Student: What are the two sequences?

Tutor: The target is an archaeal winged helix-turn-helix transcriptional regulator: MSIDGVIRYSDCLINIVMVADAGCENMVTDKVKRELEMLKRHLIILKHVMENEPIGILKLAEETGIPSHKVRYSLRVLEQEGLIAASAPGAVTTERTEAFLRDLDIAIDGLQETVRGLKEIKLER

The starting binder is a nanobody, numbered sequentially along its chain: QVQLVESGGGLVQAEGSLRLSCLVSGDVPDLKTGGWYRQAPGKQREFVARINKNGRTKYADSVRGRFTISKDNSKKTLYLQMGSLQPEDTAVYYCRLFSSPPYWGQGTQVTVSS

A model of the two together, with the target as the first chain:
């Protein structure tokens, strides 16, 4: 029976007292970490659109170092949220972008507070 | 270390004009993207105008056609030319640099009398 594979996945909650299986804890939080990294990517791209609009996918990928398929995905998410729009010469911001930016610091502070609250949840040692 | 100082505000009659300046001092080699915001008493600060690295401009609907944002990189100065002023334009006007962290000026009062 593999302790490093299926056993670690299925036994994480039971074997918490041993070496504190970092793999299990990382699995639970990895989804949240991935979502935060995607948010970071969306915001980096939005910033570059604001600074360089109109701008296309290839130029954004070059400027940010982000692969073009991820740039395209982020632009689609930003467009769905109304923060950018397509135009002939490239992506541009909208009037909704300024409302979003006005509230962004409060939203990020809320995320920080939530993460800080996780540290205050005492799981038994 | 980076400071933004607005000037050119004051009292003006309706339909008049004013030109605001925002001098940027400190360790800023280039003006990149800059903008103007305003806050009337009892209201939230609102976007007025932005100019990006390419010289592209954006304006709030309420000022489009009446205000013109520009910049002069050699003087490290942002400008807001305000024409056809109305009493609704009365506010404290702030300049901003789009950077990390962002920089804000202290504001300059514009008052438009009817």
């Amino acid at each position: 029976m593999s302790i490093d594979g299926v056993i670690r996945y299925s036994d994480c909650l039971i074997n918490i007292v041993m070496v504190a299986d970092a793999g299990c804890e990382n699995m639970v939080t990895d989804k949240v970490k991935r979502e935060l990294e995607m948010l970071k990517r969306h915001l980096i791209i939005l910033k570059h659109v604001m600074e360089n609009e109109p701008i296309g996918i290839l130029k954004l990928a070059e400027e940010t170092g982000i692969p073009s398929h991820k740039v395209r995905y982020s632009l689609r998410v930003l467009e769905q949220e109304g923060l950018i729009a397509a135009s002939a010469p490239g992506a541009v911001t909208t009037e909704r972008t300024e409302a979003f930016l006005r509230d962004l610091d409060i939203a990020i502070d809320g995320l920080q507070e939530t993460v800080r609250g996780l540290k205050e949840i005492k799981l038994e040692r | 270390q980076v400071q933004l100082v607005e000037s050119g505000g004051g009292l003006v009659q309706a339909e008049g004009s004013l030109r605001l300046s925002c001098l940027v001092s400190g360790d800023v080699p280039d003006l990149k993207t800059g903008g103007w915001y305003r806050q009337a008493p009892g209201k939230q600060r609102e976007f007025v105008a932005r100019i990006n690295k390419n010289g592209r401009t954006k304006y709030a609907d309420s000022v489009r056609g009446r205000f013109t944002i520009s910049k002069d990189n050699s003087k490290k100065t942002l400008y807001l030319q305000m024409g056809s002023l109305q009493p609704e334009d009365t506010a404290v006007y702030y300049c901003r640099l789009f950077s990390s962290p962002p920089y804000w000026g202290q504001g300059t009062q514009v008052t438009v009398s009817s």

Student: Where is the site?

Tutor: It spans the target's helical K47 and V49 to N52, loop residues E53 and P54, and a second stretch covering V92 to E95, T97, E98 and L101. It is rich in glutamate, and the binder meets it mostly with CDR2. All structures and outcomes here are a model's predictions, plausible but never measured.

Student: Would V28I/R56Y/F98Y tighten or loosen the grip on the target?

Tutor: Tighten it, the model predicts, so this mutant becomes the running best. In CDR2, R56 lay against target E53, and the tyrosine covers P54 as well, plausibly because a flat ring suits proline. CDR3 position 98 still rests on target M50, while CDR1 position 28 makes no lasting contact either way. No single substitution can take the credit.

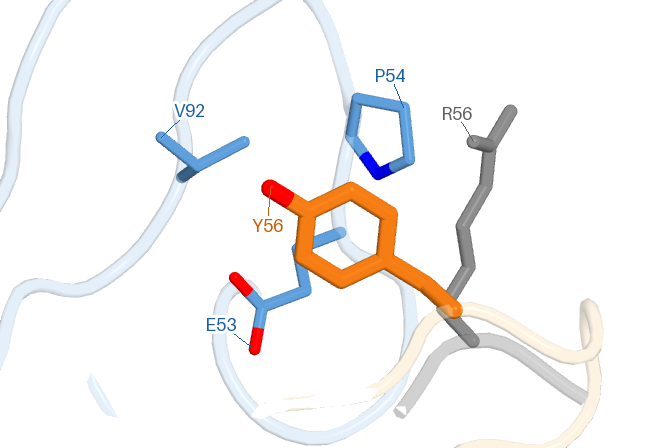
R56Y beside target E53, P54 and V92, with the old side chain gray, the new one orange and the target's residues blue. Dashes in these pictures mark polar contacts in a single prediction; the discussion ignores those that don't recur across predictions.

Student: Does binding get worse or better with R50I/N52K/K53Y?

Tutor: Far worse, most likely, and the model cannot place the binder reliably. In CDR2, R50 formed salt bridges with target E53 and E98 and a hydrogen bond with T93, which isoleucine cannot do. Binder N52 bonded to the target's E53 backbone, and K53 to the target's own N52. Any of these losses could matter.

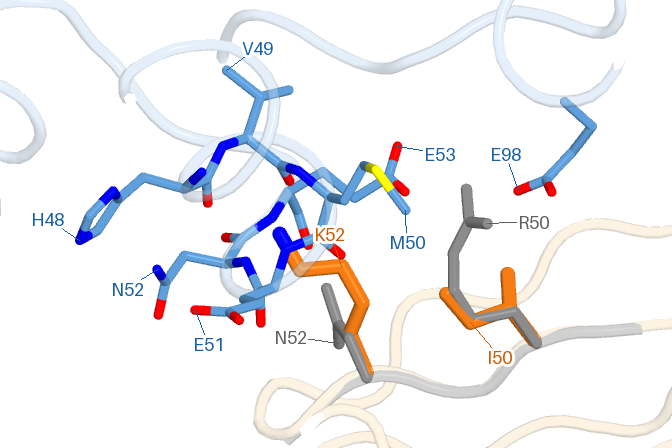
N52K and R50I laid onto the earlier pose, near target H48 to E53 and E98.

Student: Does K58R improve on the running best?

Tutor: No, predicted binding is on a par, and lysine stays. Either side chain at this CDR2 position hydrogen-bonds to the backbone of target T93, so arginine seems to add little.

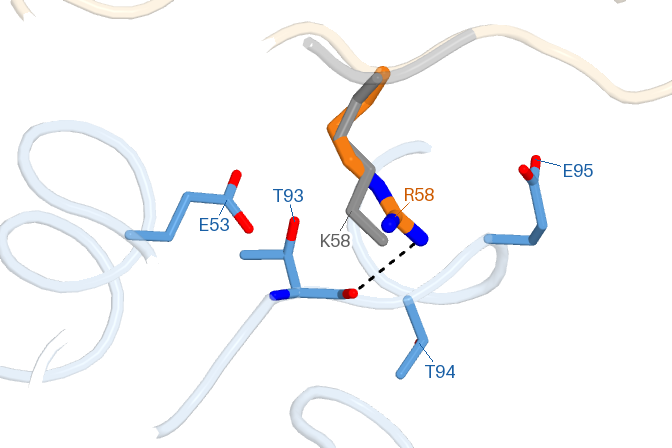
K58R with target E53, T93, T94 and E95.

Student: Is N52G/Y56S/K58Y better, worse or the same?

Tutor: Much worse, by prediction, with no dependable pose. Glycine removes the amide that reached the target's E53 backbone, serine removes the ring over P54, and tyrosine replaces the lysine that bonded to T93. Their effects cannot be separated.

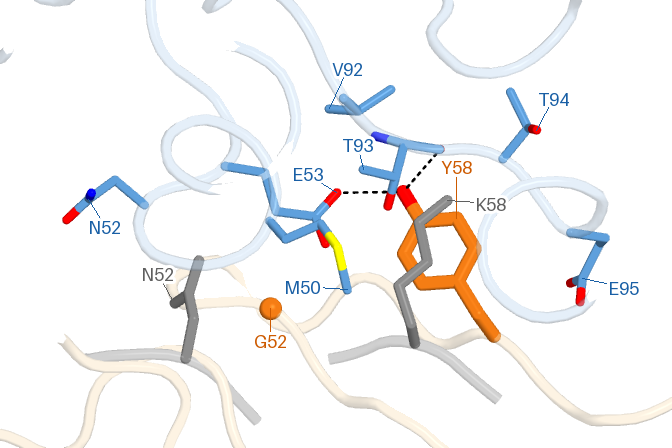
K58Y and N52G among target M50, N52, E53 and V92 to E95.

Student: Would Y56R/Y98F tighten the grip or loosen it?

Tutor: Loosen it, in the model. Arginine forms a salt bridge with target E53 and touches V92 but leaves P54, while phenylalanine still lies on M50. This undoes both tyrosines and keeps I28, suggesting that at least one tyrosine drove the earlier gain.

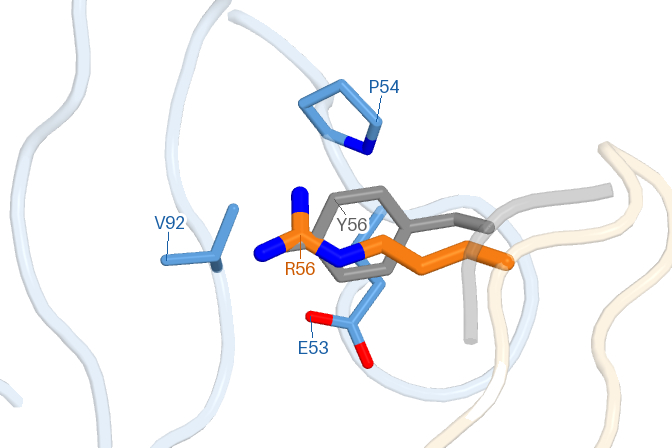
Y56R next to target E53, P54 and V92.

Student: Is binding worse or better with R50V/Y56W?

Tutor: Most likely far worse, and no convincing complex emerges. Valine cannot reproduce R50's salt bridges to target E53 and E98. Tryptophan might also crowd P54, though without a pose that is a guess.

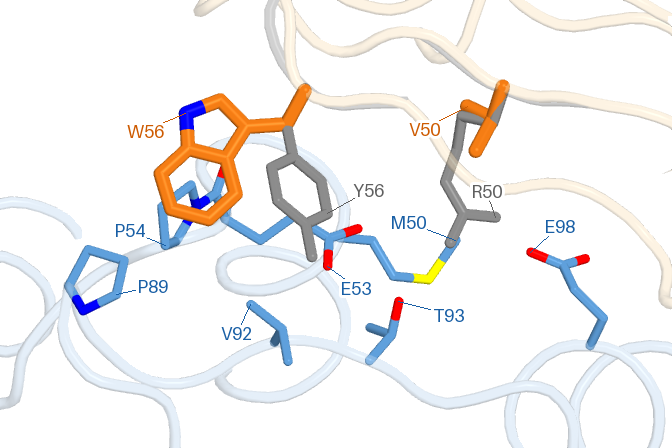
R50V and Y56W overlaid on the earlier pose, with target M50, E53, P54, V92, T93 and E98.

Student: Has binding improved with N52A/K53R?

Tutor: No, predicted binding declines sharply, and the placement becomes uncertain. Arginine could in principle keep K53's hydrogen bond to target N52, but alanine has no side-chain group to bond with the E53 backbone. That makes alanine the likelier cause.

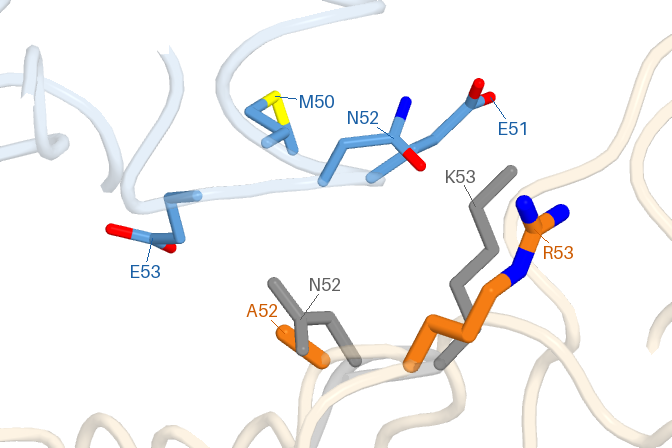
N52A and K53R facing target M50, E51, N52 and E53.

Student: Is K58V better than the running best, worse or the same?

Tutor: Better, as predicted, and it is carried forward. Valine gives up the bond to target T93 and only grazes the area. Elsewhere, however, binder N52 gains a hydrogen bond to the target's M50 backbone, and Y98 now lies against target E98 and hydrogen-bonds to it. Perhaps the shorter side chain lets its neighbors settle closer.

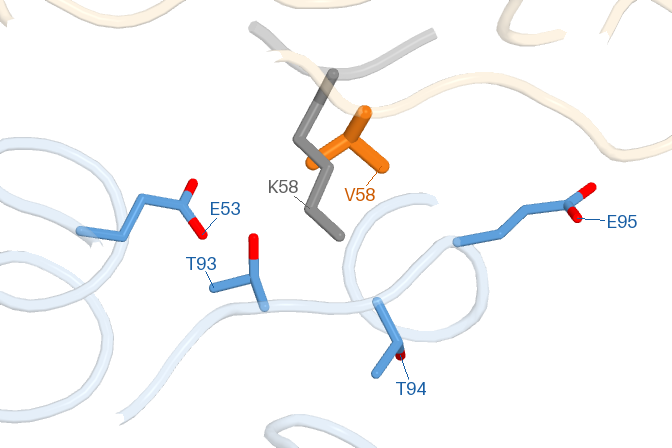
K58V near target E53, T93, T94 and E95.

Student: Would T33V/T57A tighten or loosen the grip?

Tutor: The prediction is a tighter grip, and both join the running best. In CDR1, T33 only brushed target M50 and E51, whereas valine sits against E51, presumably along its carbon stem. Binder K32 also reaches E51, though near the like-charged target K47, and framework F47 meets E95. R50 loses its salt bridge to E53. CDR2 position 57 has no stable contact before or after, so its share is unclear.

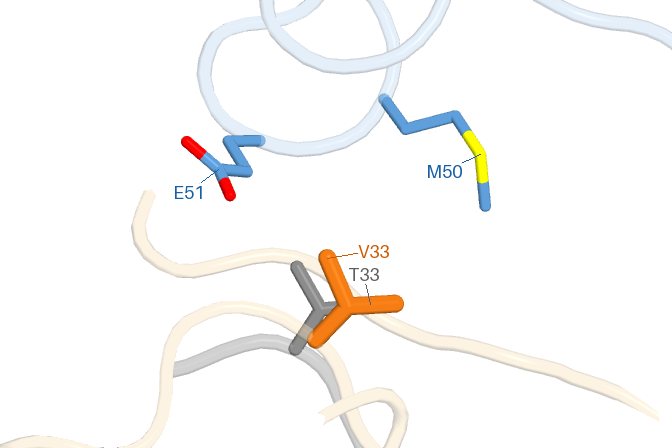
T33V alongside target M50 and E51.

Student: Does K53R alone make binding worse or better?

Tutor: Most likely neither, so lysine stays. Both hydrogen-bond to target N52. That tolerance supports blaming alanine in N52A/K53R, although the surrounding design has since changed.

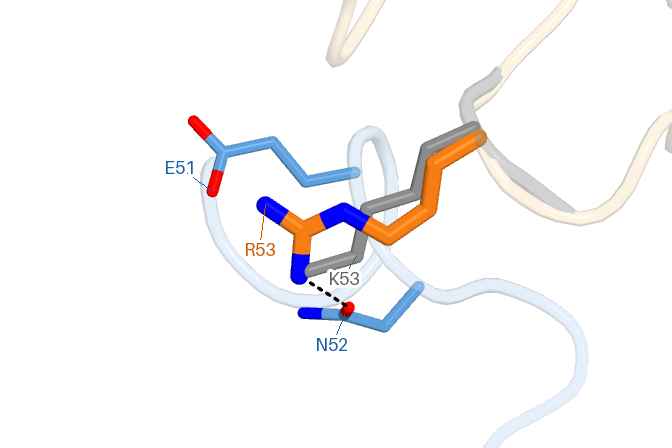
K53R beside target E51 and N52.

Student: Does N52S/Y56K bind better than the running best?

Tutor: No, computed binding falls a long way. Binder N52 had been bonding to the target backbone at M50, E51 and E53, and the shorter serine keeps only E53. Lysine touches the same E53, P54 and V92 as tyrosine, but a flexible chain may cover them less well. Binder K32 also leaves E51.

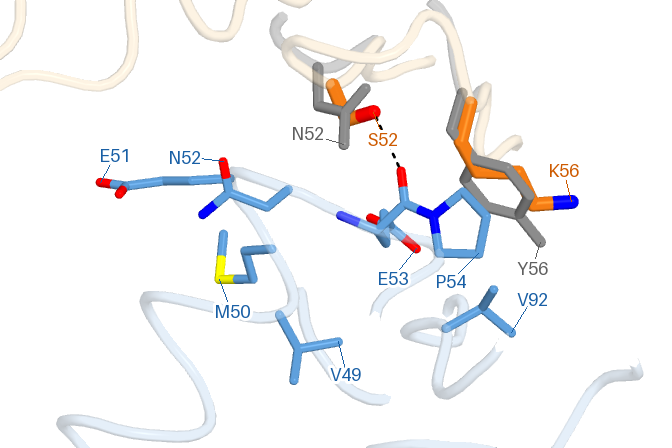
N52S and Y56K with target V49 to P54 and V92.

Student: Is K53N/Y56L/R96H better, worse or the same?

Tutor: Far worse, according to the model. Asparagine keeps the bond to target N52 and adds bonds to the E51 backbone, but leucine retains only E53, losing P54 and V92. In CDR3, R96 scarcely reached target E98, and histidine makes no consistent contact. The lost packing at 56 is a reasonable suspect.

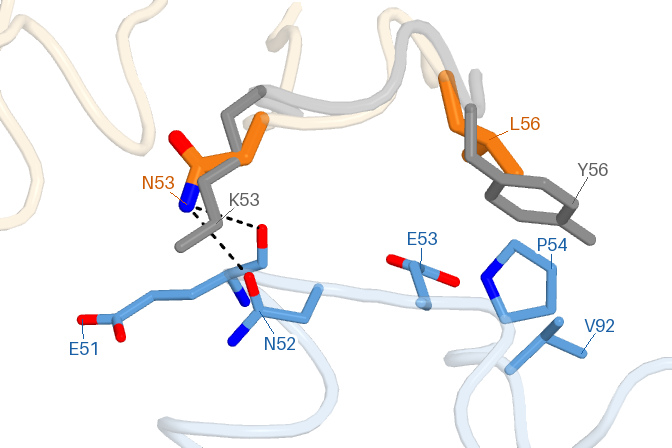
Y56L and K53N near target E51 to P54 and V92.

Student: Would K53H/Y59Q/Y98L tighten or loosen the grip?

Tutor: It is expected to loosen it. Histidine still bonds to target N52 and adds the E51 backbone, while CDR2 position 59 loses only a glancing touch on E95. Leucine at 98 hardly reaches target M50 and loses the packing and hydrogen bond with E98, which probably explains more.

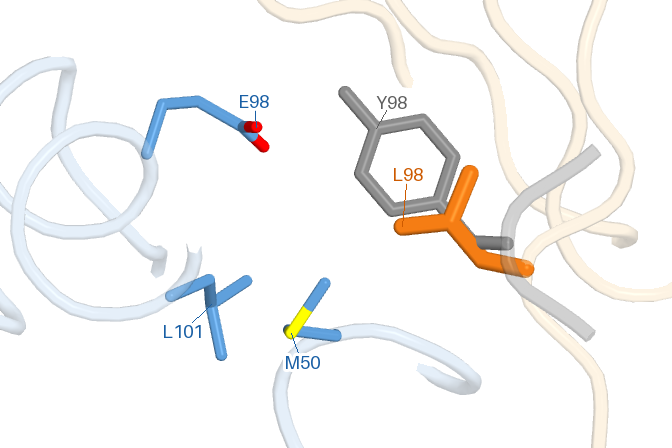
Y98L with target M50, E98 and L101.

Student: Does binding get worse or better with N54D/Y56Q?

Tutor: Much worse, most likely. In CDR2, N54 bonded to the target backbone at N52 and E53. Aspartate loses those bonds, perhaps because it cannot donate to carbonyls and brings negative charge to an acidic patch. Glutamine keeps target E53 and P54 but loses V92.

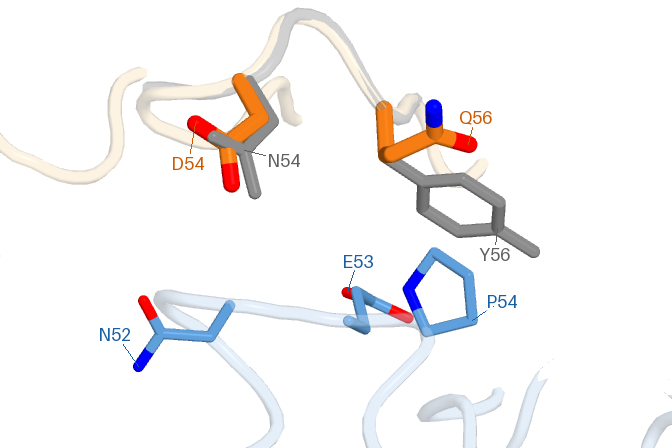
Y56Q and N54D by target N52, E53 and P54, with the old binder laid onto the new pose.

Student: Does K32Y/K53L/Y56L improve binding?

Tutor: No, the model predicts a steep decline and finds no trustworthy pose. Tyrosine removes the like charge near target K47, but also replaces a side chain that rested on E51. Leucine at 53 cannot offer a side-chain hydrogen bond to target N52, and position 56 loses its ring again.

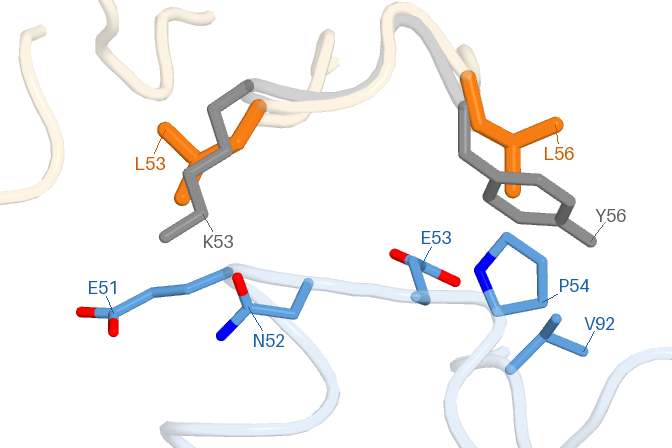
Y56L and K53L with target E51 to P54 and V92.

Student: Is R50Y/Y56R/Y98D better, worse or the same?

Tutor: Far worse in the prediction, with the binding position unresolved. Tyrosine cannot supply R50's salt bridge to target E98, and aspartate at 98 would set another negative charge beside that glutamate. Arginine also removes the ring over P54.

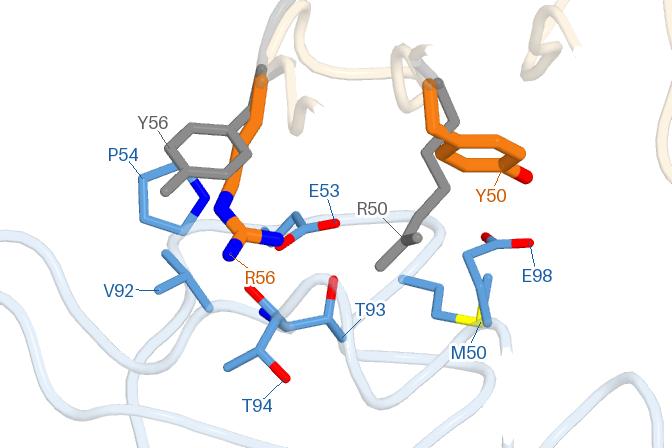
R50Y and Y56R superposed on the earlier pose, with target M50, E53, P54, V92 to T94 and E98.

Student: Which design is best overall?

Tutor: The one carrying V28I/T33V/R56Y/T57A/K58V/F98Y. It is predicted to bind far better than the start, with moderate confidence in its interface: QVQLVESGGGLVQAEGSLRLSCLVSGDIPDLKVGGWYRQAPGKQREFVARINKNGYAVYADSVRGRFTISKDNSKKTLYLQMGSLQPEDTAVYYCRLYSSPPYWGQGTQVTVSS

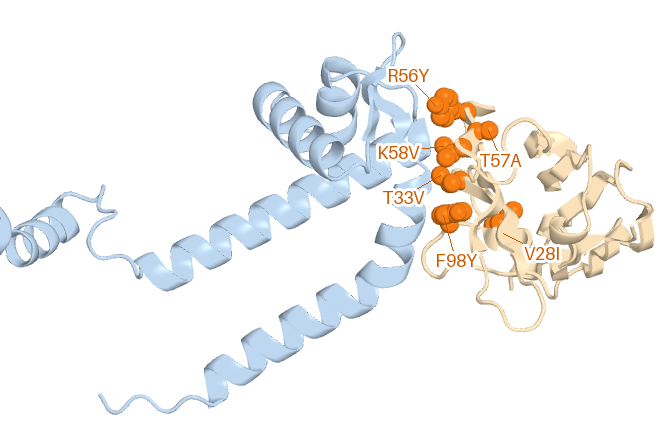
The final complex, with the target pale blue, the binder pale orange and the side chains that differ from the start as orange spheres.

Student: What does this target want from a binder?

Tutor: The predictions favor a polar CDR2 core. Binder R50 pairs with target E98 and bonds to T93 and T94, while the amides of binder N52 and N54 hold the exposed backbone between target M50 and E53. Around it they favor tyrosine at 56, over target E53, P54 and V92, and at 98, against target M50 and E98. Compact valines suit 33 and 58, and either lysine or arginine serves at 53.

They argue against replacing R50, N52 or either tyrosine, and against acidic residues at 54 or 98. Those substitutions always came with others, so each warning is an inference. Even on this acidic site, the predictions favor good packing and well-placed hydrogen bonds over simply adding positive charge.